# Reading a minibinder interface on shikimate kinase

A threonine on a helix of shikimate kinase offers both a hydroxyl for hydrogen bonding and a methyl group for packing. It lies within the site where a 70-residue minibinder meets this enzyme, taken from an unclassified Lentimonas.

The target, possibly one domain of the protein: MTTPSNLVLIGMPSCGKSTLGVLLAKHLTMSFMDTDLVIQAEVDMRLQEYQQSQGMAGFRALEERVLCSVECERTVIATGGSAVYYPAAMAHLKALGRVVFLDVSFEVVRARIGDLAERGVVFEPSMTFEELLSTRQSLYYQYADCVVDCGCKPLHELVHEVAGLMTSF

The starting binder: QRYYENFTLDDIREAYRSGDMKLYNELKMLYVKNEAKKYGLSEEEIEEVIDVAEKGSLEAVIEYFEFYKQ

The predicted pose of the binder on its target:
């Protein structure tokens, strides 16, 4: 019945979720939440201890639980690139707001950041960036309510395009 | 100050991981200042990226400047 009041951004690392998220929130007069920061705040006094005692699987379970616990209104929510791995988290986020996939090609992301290693982008050790994108791409499309082709568009244009998705009734 | 020119992105990340949020935020804002000069950002763009730095992570700041590398 009621239209969800939040805007949820999903996509690959360096697709602009965090940057666009802050700027979109300012443009739309909405709050901003970065779920990676929420997860880190949850464990900032216990991160290494929690990972040591629970392993990576335990850390991922924490990630899912924190994402499932997000509650907010009129908020732009920037998610981590791995959020789509958690069906329960994505179902929750879709109930909170409109999910927008910021679709960016490998070529565009590479042009933005140059060398991924120099930028410090972390991804699965056994995968290339192309393999990571391929693995996640179907999940991004599966959960998205709207897809924005980011291409080589300037930041200003992307802010207006994505904001338009919230102001159309 | 010359000692501000000797820090790296990894120094900022380490401040965050160690829980030194004062140092983290200070270095993050110095990074903004240095990169804004490098890319010749306008006053409006500087205000914009300061907002990104205050409300977002270091990664959000890095993403902001990546739009100028093209």

Every structure and verdict here is computed, and no experiment backs them.

The binder's fourth helix lies across the target's Thr19, while its third runs past Val22 and Leu23. Each candidate is compared with the working design, the best so far. Replacements are always in the binder, and the partners they touch belong to the target.

## Helices 3 and 4 and their surroundings

Problem. Binder Glu66 lies against Arg112 and Arg119, forming a salt bridge with the latter. With E66D, is predicted binding tighter, looser or the same?

Solution. Tighter. Asp66 keeps the bridge and the Arg112 contact, and binder Arg17 now touches Arg46. The shorter side chain may hold the same charge with less flexibility. E66D enters the working design.

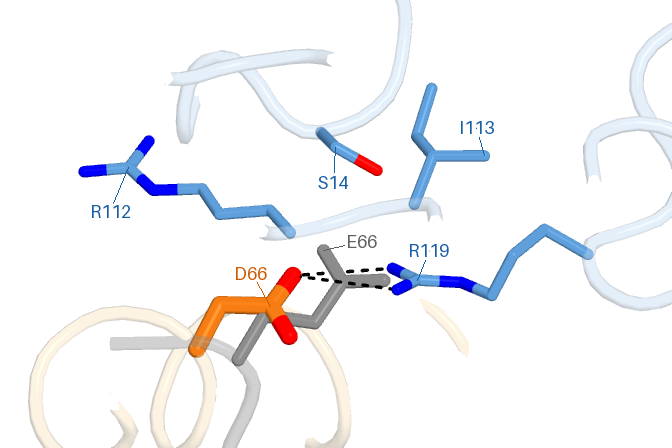
E66D near the target's Arg112 and Arg119, with the old side chain gray, the new one orange and target residues blue. The close-ups each come from a single predicted structure, whose polar contacts are dashed; some don't hold up in repeat predictions, and the text doesn't count them.

Problem. Binder Asp51 grazes Val22 and Lys26, and Phe67 rests on Gly16, Arg112, Leu155 and Leu158. True or false: D51P+F67V changes predicted binding very little.

Solution. False; it deteriorates. Pro51 touches Lys26, but Val67 only brushes Arg112. Valine may be too short to span the patch, and proline may strain helix 3.

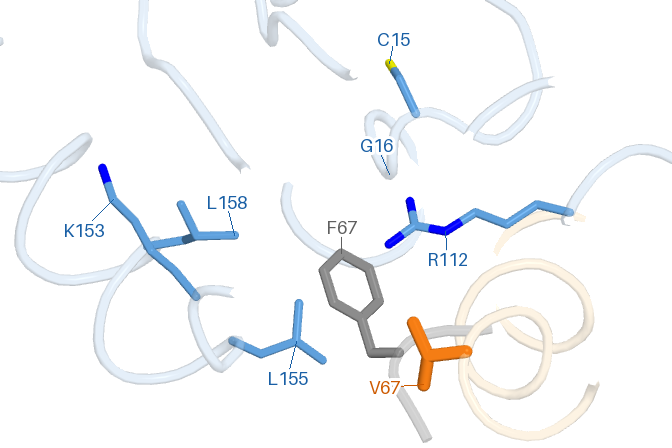
F67V beside the target's Gly16, Arg112, Leu155 and Leu158.

Problem. Binder Tyr16, in a loop, hydrogen-bonds to Gln40. What does Y16W do to predicted binding?

Solution. It leaves it about as is. Trp16 leans on Arg46, while binder Arg17 loses that contact, apparently an even trade.

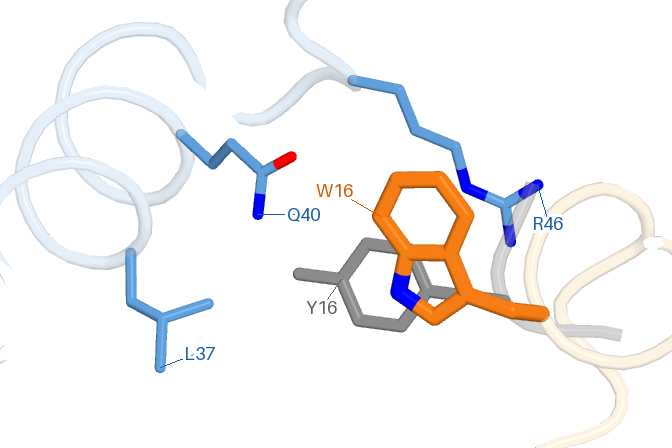
Y16W near the target's Leu37, Gln40 and Arg46.

Problem. Y16F+F67M alters that same tyrosine and the ring covering Gly16, Arg112, Leu155 and Leu158. Is modelled binding tighter, looser or the same?

Solution. About the same. Phe16 lies against Leu37 and Gln40, Met67 retains Arg112 and Leu155, and binder Gln70 hydrogen-bonds to Arg112. These contacts may offset the losses.

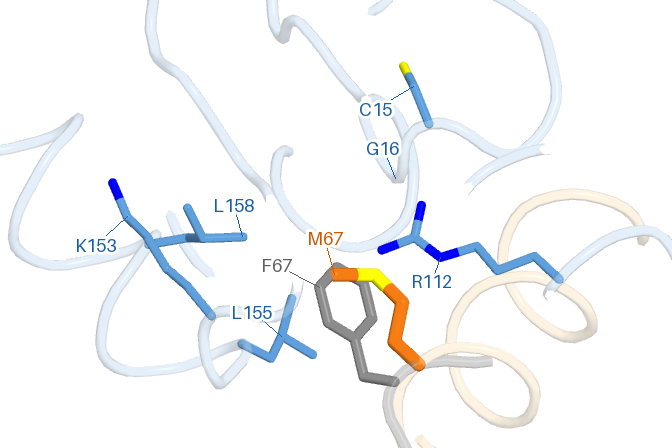
F67M among the target's Gly16, Arg112, Leu155 and Leu158.

Problem. Binder Val52 sits against Val22 and Leu23. True or false: V52T makes little difference to predicted binding.

Solution. False; it weakens. Thr52 keeps Val22 but loses Leu23. Threonine has nearly valine's shape, so the likely cost is a hydroxyl facing a nonpolar surface.

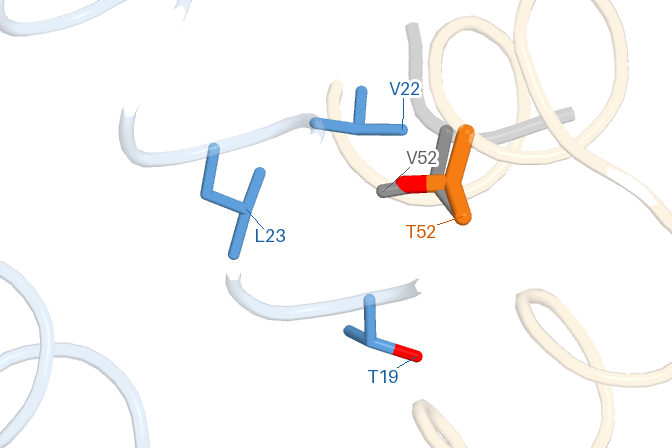
V52T facing the target's Thr19, Val22 and Leu23.

Problem. Binder Asn34 and Ala36 have no stable partners, Lys55 touches Val22, and Asp66 meets Arg112 and bridges to Arg119. How does N34E+A36V+K55Q+D66E affect computed binding?

Solution. It erodes it. Gln55 retains Val22, and Glu66 keeps the bridge and hydrogen-bonds to Ser14, but binder Phe67 loses Leu158. This fits the earlier preference for aspartate, though the other replacements may contribute.

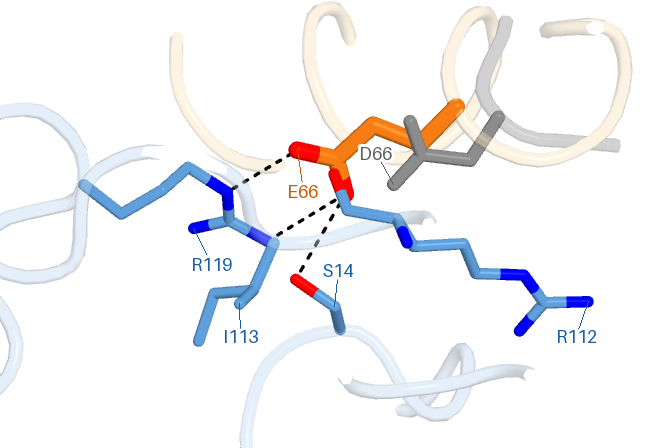
D66E with the target's Ser14, Arg112 and Arg119.

## Helix 4 against Ser18 and Arg119

Problem. Binder Ala60 nestles against the target's Ser18, and its backbone hydrogen-bonds to Thr19. What is the predicted verdict on A60L: tighter, looser or the same?

Solution. Far looser. The binder no longer settles into a reliable position. Leucine probably cannot fit where the helix comes so close to the target.

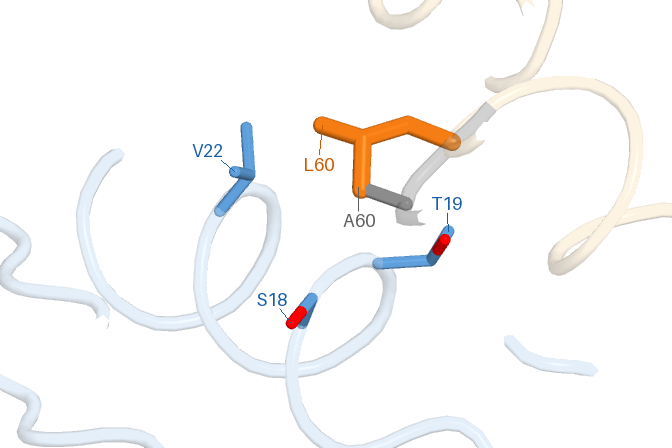
A60L near the target's Ser18, Thr19 and Val22.

Problem. E45Q+A60N changes binder Glu45, which has no lasting contact, and the same alanine by Ser18 and Thr19. True or false: predicted binding hardly moves.

Solution. False; it deteriorates sharply, leaving the binder's placement uncertain. Asparagine is polar and leucine nonpolar, so size at position 60 is the likely shared problem.

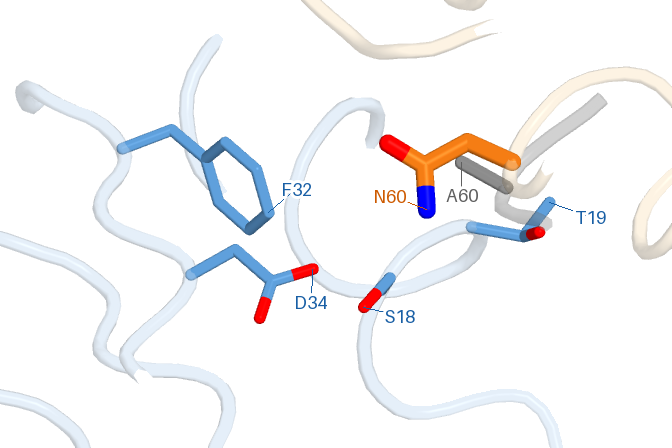
A60N near the target's Ser18, Thr19, Phe32 and Asp34.

Problem. Binder Tyr16 bonds to Gln40, Glu45 is unpartnered, Ile62 skims Arg119, and Asp66 engages Arg112 and Arg119. What is Y16Q+E45I+I62F+D66N expected to do to binding?

Solution. Erode it. Gln16 hardly reaches Gln40, Ile45 and Phe62 find no steady partner, and Asn66 only grazes Arg112. Losing the charge that held Arg119 is one plausible cause among several.

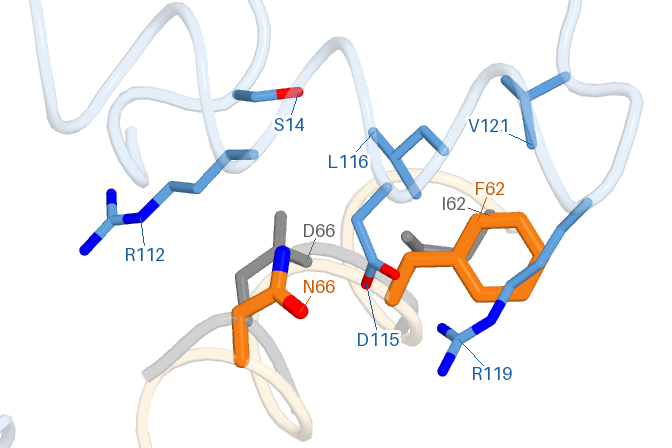
D66N and I62F near the target's Ser14, Arg112 and Arg119.

Problem. Binder Glu59 also forms a salt bridge with Arg119. Does E59Y make modelled binding tighter, looser or the same?

Solution. Much the same. Tyr59 hydrogen-bonds to the Ser14 backbone and lies against Ser18 and Arg119, which seems to repay the lost bridge.

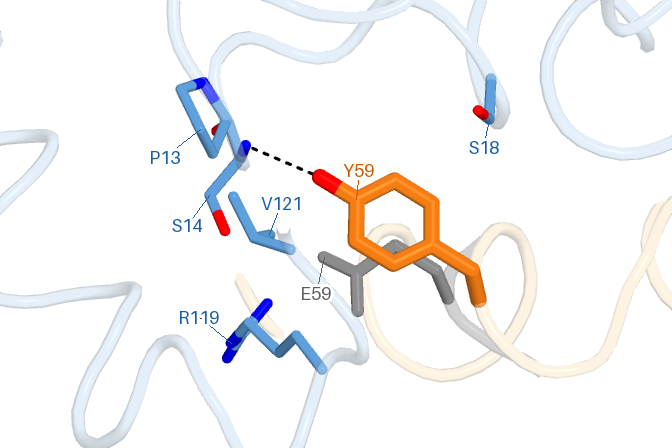
E59Y beside the target's Ser14, Ser18 and Arg119.

## Helix 1 and its loop

Problem. Neither the binder's Ser18 nor its Glu45 stays in touch with the target. True or false: S18R+E45Q changes predicted binding very little.

Solution. True. Neither new side chain finds a partner. The tolerance of E45Q here further implicates A60N in the earlier pair.

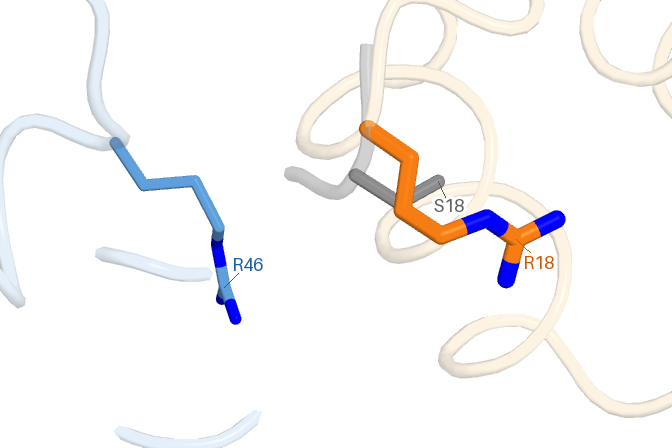
S18R near the target's Arg46.

Problem. Binder Tyr16 still bonds to Gln40, and binder Ser18 remains unengaged. How does Y16W+S18P change predicted binding?

Solution. It boosts it. Trp16 spreads over Gln40, Asp44, Met45 and Arg46, Pro18 meets Asp44, and binder Arg13 gains contact with Arg46 and Arg119. Since Y16W alone made little difference, proline may shape the loop to seat the larger ring. Both join the working design.

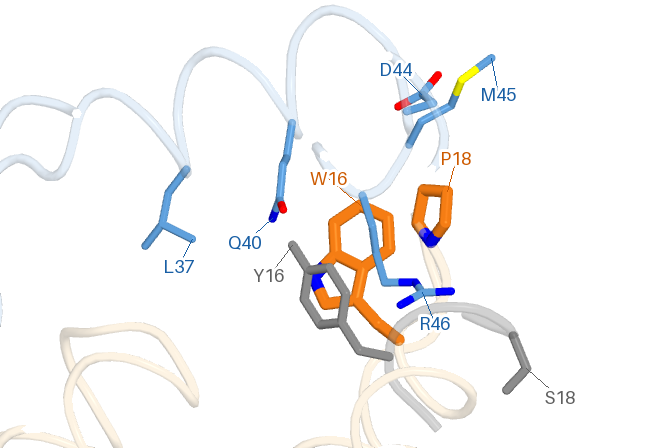
Y16W and S18P against the target's Gln40, Asp44, Met45 and Arg46.

Problem. Binder Leu9 and Glu14 lack steady partners. Arg13 touches Arg46 and Arg119 and bonds to the Glu118 backbone, while Glu48 touches Leu23 and bonds to His156. Is L9F+R13Q+E14Q+E48A predicted to bind tighter, looser or the same?

Solution. Looser. Phe9 reaches Glu118 and Gln13 bonds to Arg46, but Ala48 scarcely meets Leu23. Losing His156 and the arginine's contacts may outweigh the gains, though no replacement is isolated.

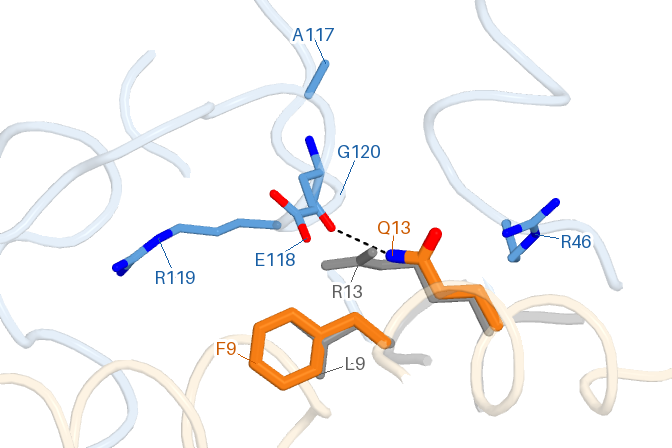
R13Q and L9F near the target's Arg46, Glu118 and Arg119.

## Helix 4 and the flanking contacts

Problem. Binder Leu30, Leu41 and Glu43 have no lasting target contact, and Ile62 rests on Arg119. True or false: L30S+L41M+E43K+I62L barely changes computed binding.

Solution. False; it improves. Only Leu62 touches the target, again at Arg119. Binder Glu59 gains bonds to Ser14 and Arg119 and Ala60 presses on Thr19, while Tyr64 lets go of it. Helix 4 may have reseated, but the contacts do not reveal which replacement is responsible. All four enter the working design.

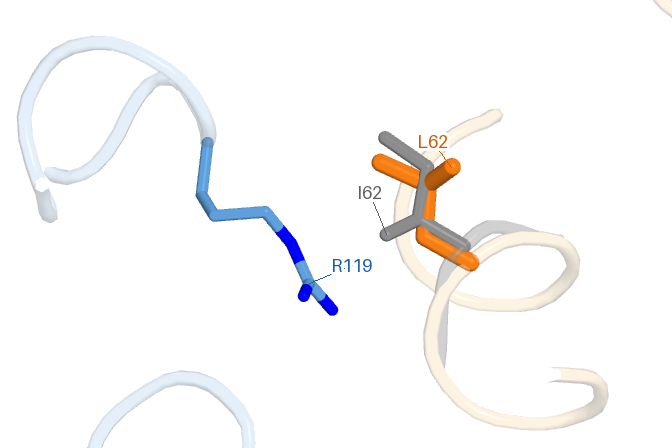
I62L beside the target's Arg119.

Problem. Binder Leu62 touches Arg119, Glu63 bonds to the backbone of Gly16, Ser18 and Thr19, Tyr64 touches Leu155, and Phe67 covers the patch from Gly16 to Leu158. How does L62G+E63K+Y64F+F67N change predicted binding?

Solution. It erodes it severely, and no dependable arrangement emerges. Lysine cannot accept those backbone hydrogen bonds, glycine may loosen the helix, and asparagine is a poor stand-in for a nonpolar ring. Any of these could contribute.

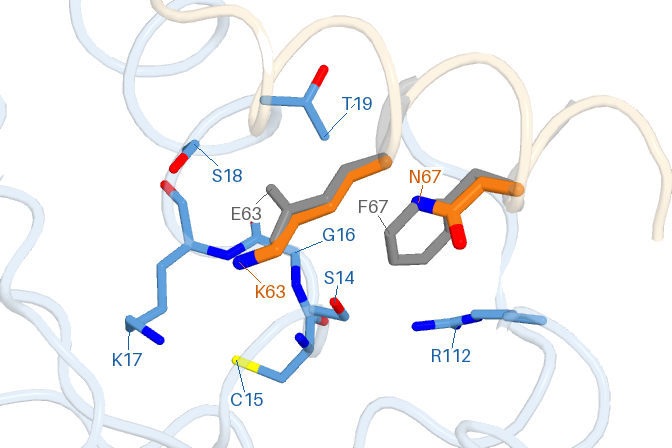
E63K and F67N, laid onto the earlier design's pose, near the target's Gly16, Ser18, Thr19 and Arg112.

Problem. Binder Pro18 meets Asp44, Glu26 and Val32 are unpartnered, and Phe67 touches Gly16, Thr19, Arg112, Leu155 and Leu158. With P18N+E26D+V32A+F67M, is modelled binding tighter, looser or the same?

Solution. Far looser. Asn18 leaves Asp44, Met67 loses Arg112 and Leu158, and binder Arg13 and Glu14 release Arg46. Methionine was tolerated in an earlier pair, so losing the proline or disturbing the binder's fold may matter more.

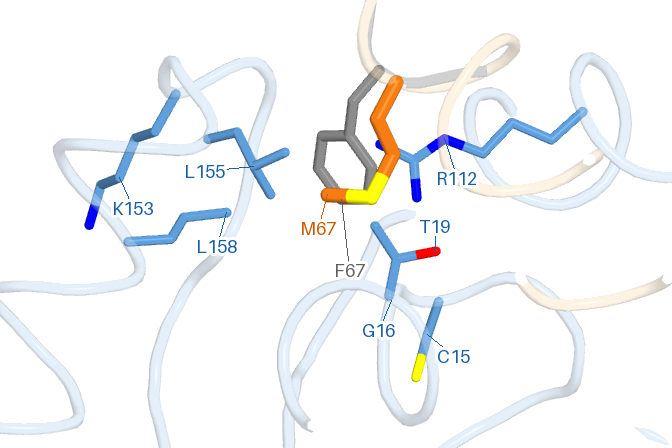
F67M near the target's Gly16, Thr19, Arg112, Leu155 and Leu158.

Problem. Binder Ser57, in a loop, touches Leu37, and Tyr64 touches Leu155. True or false: S57I+Y64R has little effect on predicted binding.

Solution. False; it deteriorates greatly, and the complex cannot be modelled with confidence. Isoleucine might crowd the loop, or arginine might suit the leucine surface poorly.

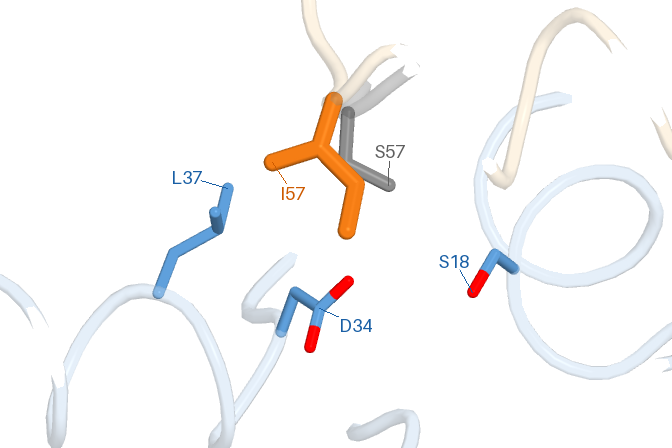
S57I, laid onto the earlier design's pose, near the target's Ser18, Asp34 and Leu37.

Problem. Binder Lys55 lies along Val22. What does K55R do to computed binding?

Solution. It leaves it essentially as is. Arg55 keeps Val22 and adds a hydrogen bond to the Met30 backbone. Either long stem apparently supplies the packing.

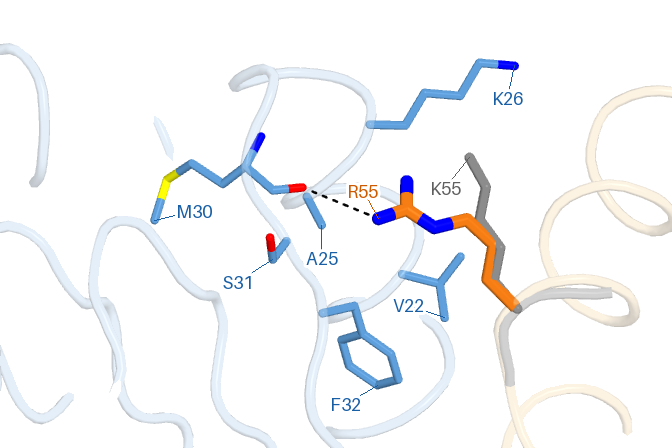
K55R near the target's Val22, Lys26 and Met30.

Problem. Binder Arg13 contacts Arg46, Glu118 and Arg119, while Glu63 touches Ser14 and bonds to the backbone of Gly16, Ser18 and Thr19. Is R13D+E63L predicted to bind tighter, looser or the same?

Solution. About the same. Leu63 gives up those bonds and rests on Ser14 and Arg112, while Asp13 forms salt bridges with Arg46 and Arg119. A gain at one position may mask a loss at the other.

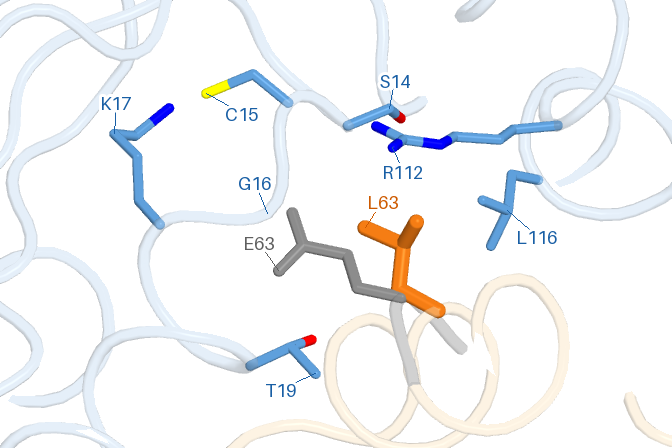
E63L near the target's Ser14, Gly16, Thr19 and Arg112.

## The whole interface

The best design carries Y16W+S18P+L30S+L41M+E43K+I62L+E66D. It is predicted to bind far better than the start, with a confidently modelled interface.

Its sequence: QRYYENFTLDDIREAWRPGDMKLYNELKMSYVKNEAKKYGMSKEEIEEVIDVAEKGSLEAVLEYFDFYKQ

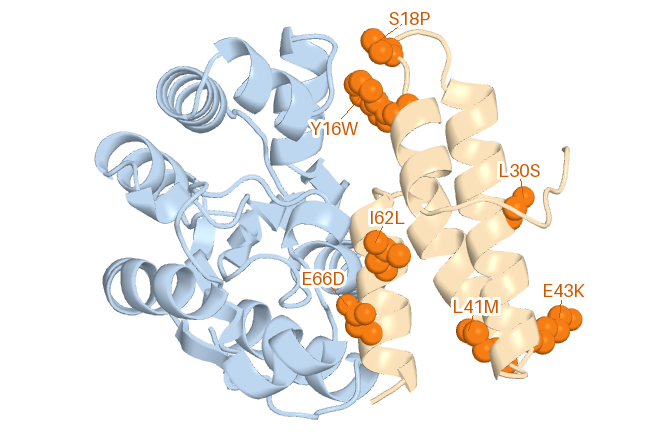
The final complex, with the target pale blue, the binder pale orange and the side chains that differ from the start as orange spheres.

The predictions favor a binder whose fourth helix lies close against the target's Ser18 and Thr19, with a small alanine at binder position 60. They favor aspartate at 66 for Arg119, and a large nonpolar side chain at 67, preferably phenylalanine, for Leu155 and Leu158. Binder Glu63 accepts the target's backbone hydrogen bonds, although leucine is tolerated there alongside R13D.

On the flanks, they favor nonpolar valine at binder position 52 against Val22 and Leu23, and Trp16 paired with Pro18 against the target's Gln40 to Arg46 stretch. Binder positions 55 and 59 allow some variation.

The clearest things to avoid are bulk at 60 and a hydroxyl at 52. Evidence from combined replacements also argues against removing the charge at 66, shrinking 67, putting lysine at 63, giving up Pro18, or pairing isoleucine at 57 with arginine at 64.